# Mutating a nanobody against a dinitrogenase cofactor biosynthesis domain

The target was a dinitrogenase iron-molybdenum cofactor biosynthesis domain-containing protein from Bacterioplanoides, possibly just one domain of the full protein.

Target sequence: MKIAVASLNGETVCGQPGRCRTFILFDTDGFEVLEQENIEFSEDYVLQGFDPEKSHPVDKMDVLIASAIGEGLVNQLQQRDVIAVATNVKDAAEAAQRFLDGDLPIKDAKKKKKK

The site combined hydrophobic residues, including M1 and I83 in strands and F99 in a helix, with acidic ones: D59 and D101 in helices, and D62 and D81 in loops. The binder was a nanobody (VHH), numbered sequentially along its chain.

Starting binder: EVQLLESGGGLVQAGDSLRLSCAASGRTSRTYSMGWFRQAPGKEREFVAAILLLTGRTYYADSVKGRFTISRDNAKNTVYLQMNSLKPEDTAIYYCAAGRALRLERLSREEEYHYWGQGTQVTVSS

Every structure and binding outcome described here was predicted by computation, not measured. Each step was made on, and compared with, the best design so far, called the reference.

## Step 1: S to T at position 29

Mutating S to T at position 29, in CDR1, weakened the modelled interaction. The serine had only grazed target D101 and G102, and the threonine variant could not be placed reliably on the target. So light a contact did not explain the loss.

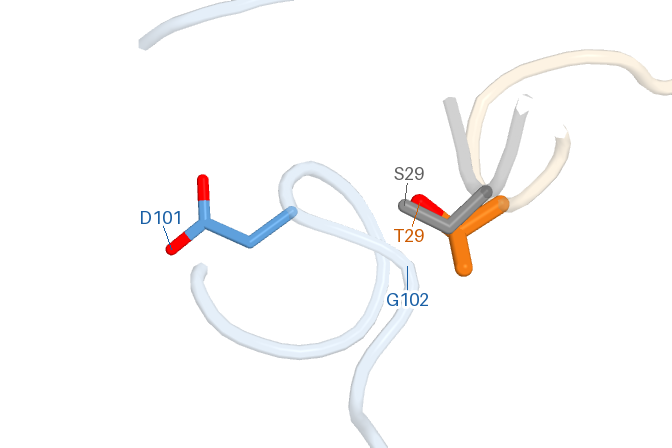
S to T at position 29 near target D101 and G102, with the old side chain gray, the new one orange and target residues blue. Throughout, dashed lines are the polar contacts of just the one model drawn; the description keeps to bonds found in a majority of the models.

## Step 2: L to M at position 102

With L to M at position 102, in CDR3, the design was expected to be a weaker binder. The leucine had rested against target M1, I83 and F99, whereas methionine gave no dependable complex. This hydrophobic patch may prefer a compact, branched side chain to a longer, flexible one.

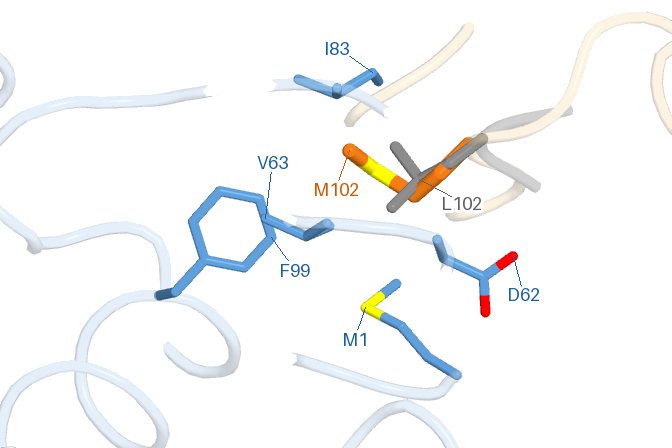
L to M at position 102, with target M1, D62, V63, I83 and F99.

## Step 3: L to I at position 104

The modelled interaction got weaker with L to I at position 104, in CDR3. The leucine had only brushed target D81, and the variant's placement was uncertain. Branching closer to the backbone might have disturbed the loop, but the contacts offered no clear cause.

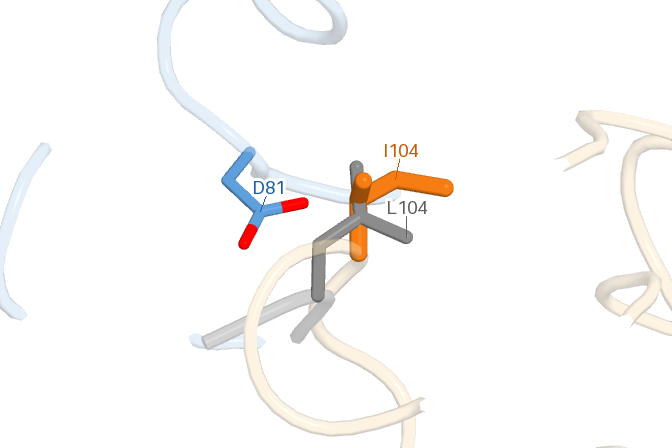
L to I at position 104 beside target D81.

## Step 4: E to S at position 105

Mutating E to S at position 105, in CDR3, strengthened the modelled interaction. The glutamate had held its negative charge close to target D81. Serine instead hydrogen-bonded to D81 through both its side chain and its backbone.

Elsewhere, binder L102 gained contact with target D62, while binder R57 lost its salt bridge to D81. Trading repulsion for hydrogen bonding probably outweighed that loss. This design became the reference.

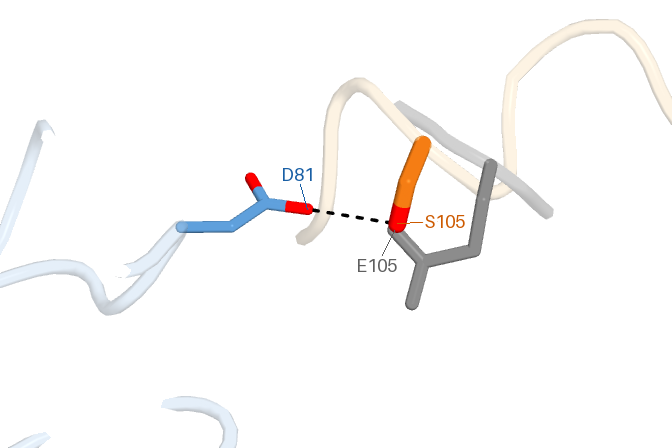
E to S at position 105 beside target D81.

## Step 5: Y to R at position 32

Y to R at position 32, in CDR1, gave a design expected to be a stronger binder. The tyrosine had lain against target M1 and hydrogen-bonded to the backbone of F99. Arginine kept that bond and lay against F99 rather than M1. Its positive charge may also have suited the acidic surface, although it formed no salt bridge. The new reference carried R32 and S105.

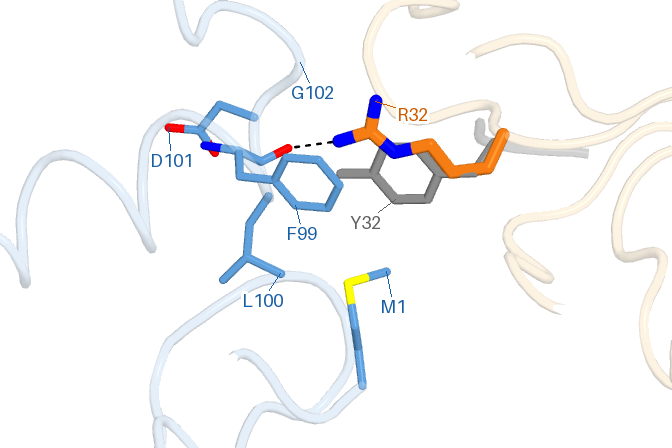
Y to R at position 32, with target M1, F99, L100, D101 and G102.

## Step 6: R to V at position 30

After R to V at position 30, in CDR1, the modelled interaction was about as strong as before. The arginine had contacted target F31 and D101 and formed a salt bridge with the latter, while valine only skimmed D101. Binder R100 gained a hydrogen bond to the target L100 backbone, and binder L102 reached target V63, perhaps compensating. The reference was unchanged.

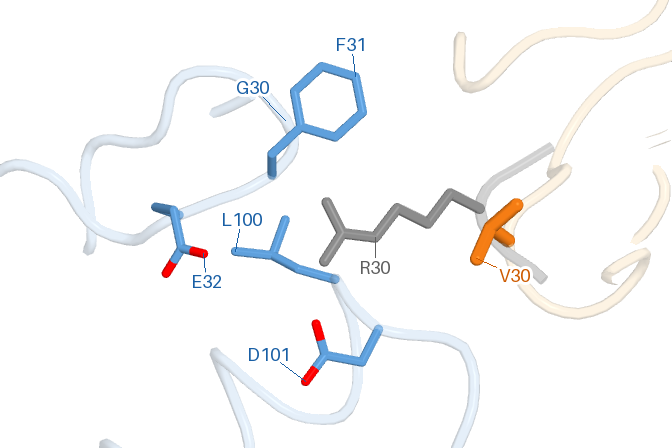
R to V at position 30, with target G30, F31, E32, L100 and D101.

## Step 7: R to S at position 30

R to S at position 30 left the expected binding essentially unchanged. Serine gave up the salt bridge and the F31 contact, only lightly touching target L100, D101 and G102. Binder R100 again bonded to the target L100 backbone. Together with step 6, this suggested that the salt bridge was dispensable. The reference kept R30.

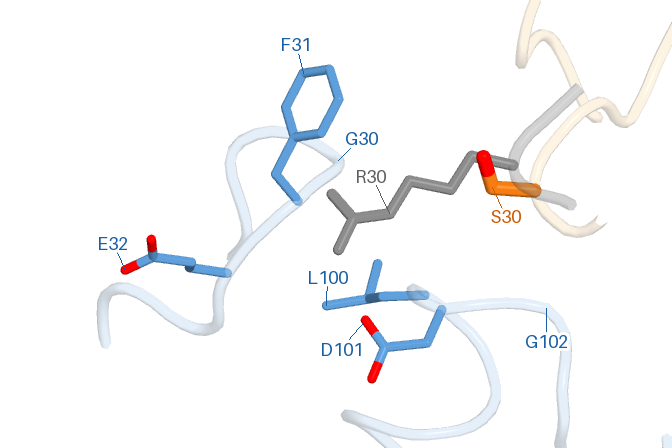
R to S at position 30, with target G30, F31, E32, L100, D101 and G102.

## Step 8: R to W at position 57 and R to H at position 103

Combining R to W at position 57, in CDR2, with R to H at position 103, in CDR3, made the modelled interaction much weaker. Binder R57 had leaned on target Q78. Binder R103 had hydrogen-bonded to the backbones of target D59 and M61, formed a salt bridge with D62 and contacted D81.

The variant had no reliable binding geometry. Histidine, shorter and mostly uncharged, seemed a poor match for this acidic pocket, but the two mutations could not be separated.

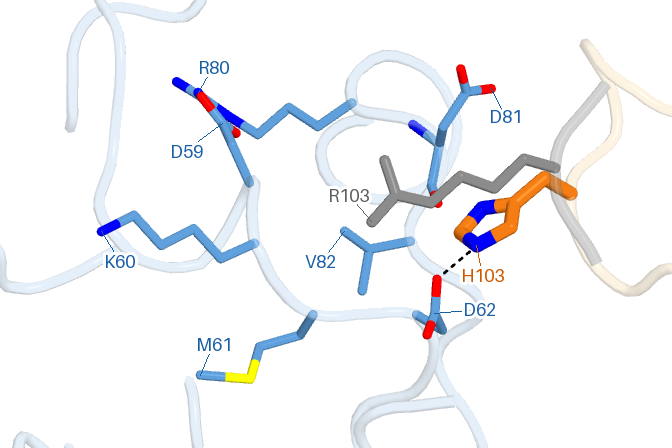
R to H at position 103, with target D59 to D62 and R80 to V82.

## Step 9: R to Y at position 103

With R to Y at position 103 alone, the design was expected to be a far weaker binder. No dependable complex emerged to replace the arginine's network around target D59, M61, D62 and D81. A rigid, neutral ring presumably could neither balance the acidic side chains nor supply the same hydrogen bonds to the backbone.

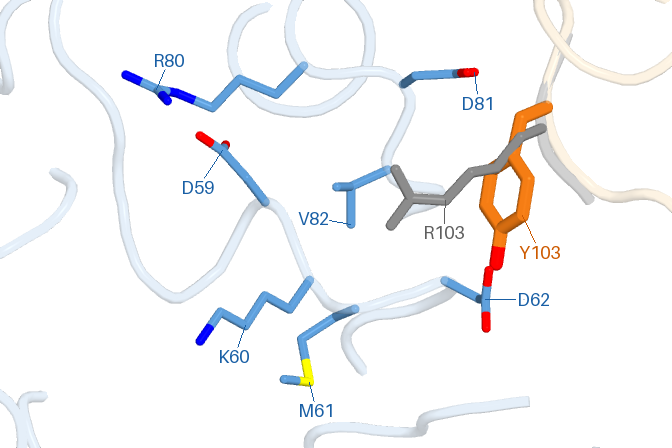
R to Y at position 103, with the variant laid onto the earlier design's pose, among target D59 to D62 and R80 to V82.

## Step 10: R to Y at position 32 and R to N at position 103

R to Y at position 32 together with R to N at position 103 greatly weakened the modelled interaction. The arginines had engaged target F99 and the acidic pocket respectively, and without them the binder's position was uncertain. Tyrosine reversed step 5 and asparagine lacked both reach and charge, so both may have contributed.

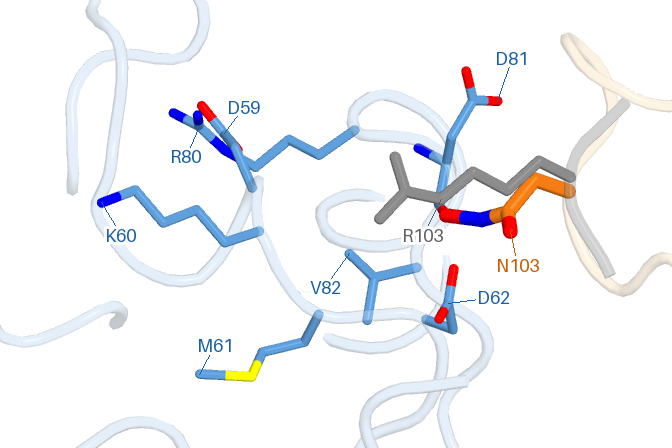
R to N at position 103, with target D59 to D62 and R80 to V82.

## Step 11: R to S at position 30 and R to Y at position 32

Pairing R to S at position 30 with R to Y at position 32 produced what was expected to be a weaker binder. Serine lost the salt bridge to target D101, and binder R100 gained its bond to the target L100 backbone. Tyrosine contacted target M1 and F99 and kept the F99 backbone bond. Since the serine alone had been neutral in step 7, the tyrosine was the likelier cause, consistent with step 5.

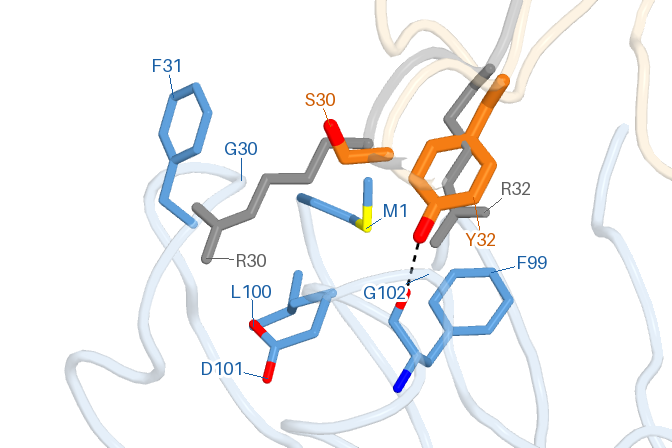
R to Y at position 32 and R to S at position 30, with target M1, G30, F31 and F99 to G102.

## Step 12: R to I at position 57

The modelled interaction weakened with R to I at position 57. Arginine had rested on target Q78, whereas the shorter isoleucine made only glancing contact with Q78 and I83. Binder L52 gained contact with I83.

CDR1 also rearranged its contacts. Binder R32 exchanged its bond to the F99 backbone for bonds to the backbones of target G30 and L100, while binder S29 lost a hydrogen bond to the D101 backbone and R30 no longer lay against D101. The long side chain at 57 may have helped seat the whole binder.

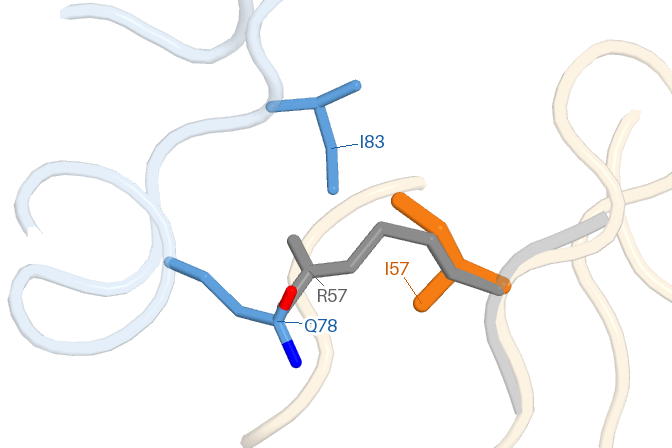
R to I at position 57, with the old binder laid onto the new pose, beside target Q78 and I83.

## Step 13: R to K at position 32 and L to Q at position 102

A design with R to K at position 32 and L to Q at position 102 was expected to be a much weaker binder. Lysine kept the hydrogen bond to the target F99 backbone but no longer lay against that residue. Glutamine retained target I83 and F99 but lost M1 and D62.

Binder R103 gained closer contact with D62 and bonds to the target R80 and D81 backbones, apparently without making up the difference. A polar amide on a hydrophobic patch was a plausible cost, though neither mutation was tested alone.

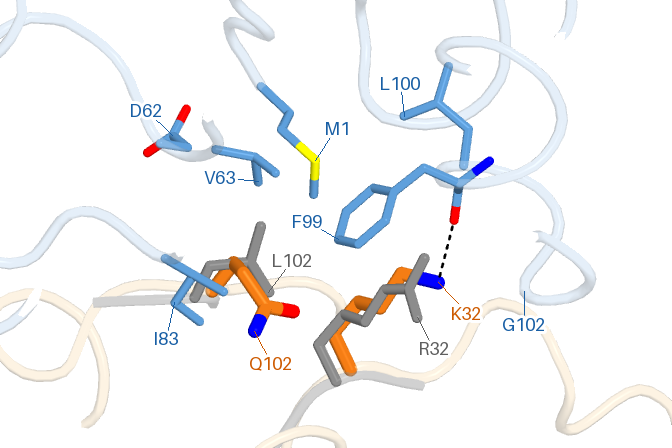
L to Q at position 102 and R to K at position 32, with target M1, D62, V63, I83, F99, L100 and G102.

## Step 14: R to Q at position 32 and R to D at position 103

The modelled interaction became far weaker with R to Q at position 32 plus R to D at position 103. No reliable complex remained to compare with the arginines' contacts at target F99 and the acidic pocket. Aspartate would probably be repelled by target D59, D62 and D81, but its share of the loss was not isolated.

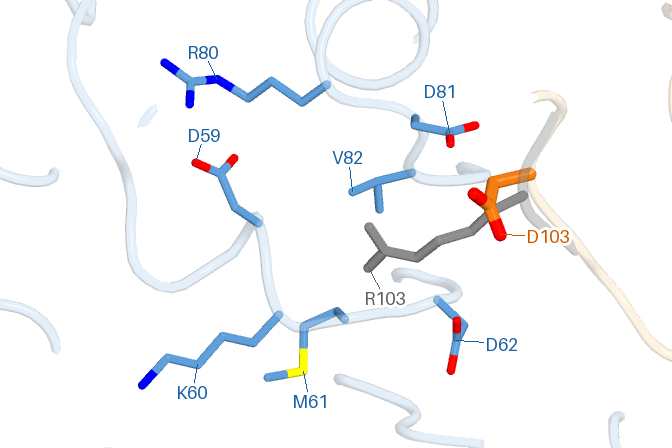
R to D at position 103, with the variant laid onto the earlier design's pose, among target D59 to D62 and R80 to V82.

## Step 15: R to Q at position 32

By itself, R to Q at position 32 weakened the modelled interaction. Glutamine lost the backbone hydrogen bond and scarcely reached target F99, although binder L54 picked up target I106. Arginine's length and charge both seemed useful here. The loss was smaller than in step 14, suggesting that the aspartate had added to it there.

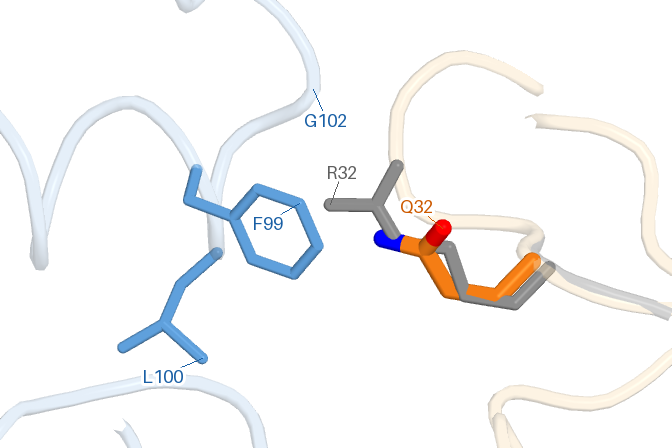
R to Q at position 32, with target F99, L100 and G102.

## Step 16: T to V at position 31 and R to K at position 103

With T to V at position 31, in CDR1, and R to K at position 103, the design was expected to be a stronger binder. Neither residue at 31 made a lasting target contact. Lysine kept the bonds to the target D59 and M61 backbones, added one to the D81 backbone and lay against D62 and D81, though without the salt bridge.

Its compact, positive tip may have fitted the pocket's backbone carbonyls well, but an indirect effect of the valine could not be excluded. Both mutations were kept.

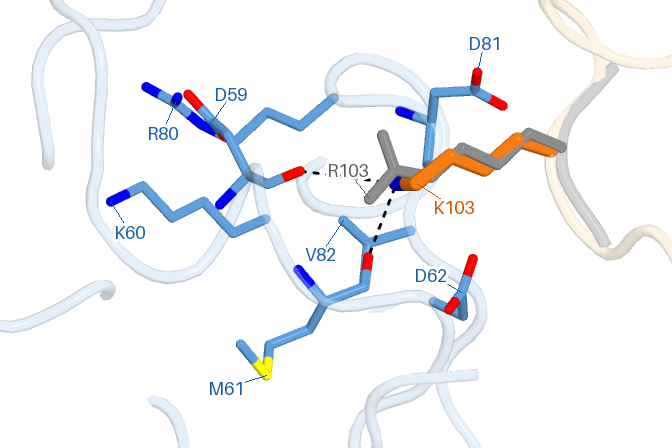
R to K at position 103, with target D59 to D62 and R80 to V82.

## The final design and what the target wants

The best design came from step 16 and carried T to V at position 31, Y to R at position 32, R to K at position 103 and E to S at position 105. Its interface was modelled with confidence, and it was expected to be a far stronger binder than the start.

Final binder: EVQLLESGGGLVQAGDSLRLSCAASGRTSRVRSMGWFRQAPGKEREFVAAILLLTGRTYYADSVKGRFTISRDNAKNTVYLQMNSLKPEDTAIYYCAAGRALKLSRLSREEEYHYWGQGTQVTVSS

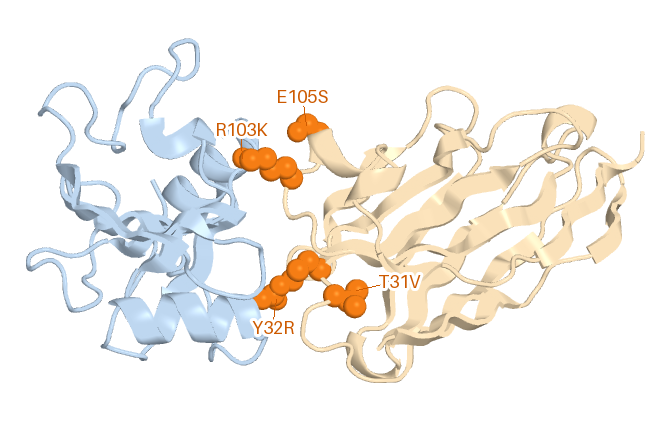
The whole final complex, with the target pale blue, the binder pale orange and the side chains that differ from the start as orange spheres.

In CDR3, the predictions favored a long, positive side chain at binder position 103, lysine or arginine, donating hydrogen bonds to the target backbone around D59, M61 and D81. They favored leucine at 102 against target M1, I83 and F99, and a small, neutral hydrogen-bonding residue, serine, at 105 beside D81. Outside CDR3, they favored arginine at 32 against target F99 and at 57 against Q78, with binder L54 and T55 covering I83. Position 30 tolerated valine or serine despite losing its salt bridge.

The predictions argued against negative charge near target D81, neutral or acidic residues at binder position 103, tyrosine or glutamine at 32, and isoleucine at 57. Even conservative mutations, to threonine at 29, methionine at 102 or isoleucine at 104, weakened the modelled interaction.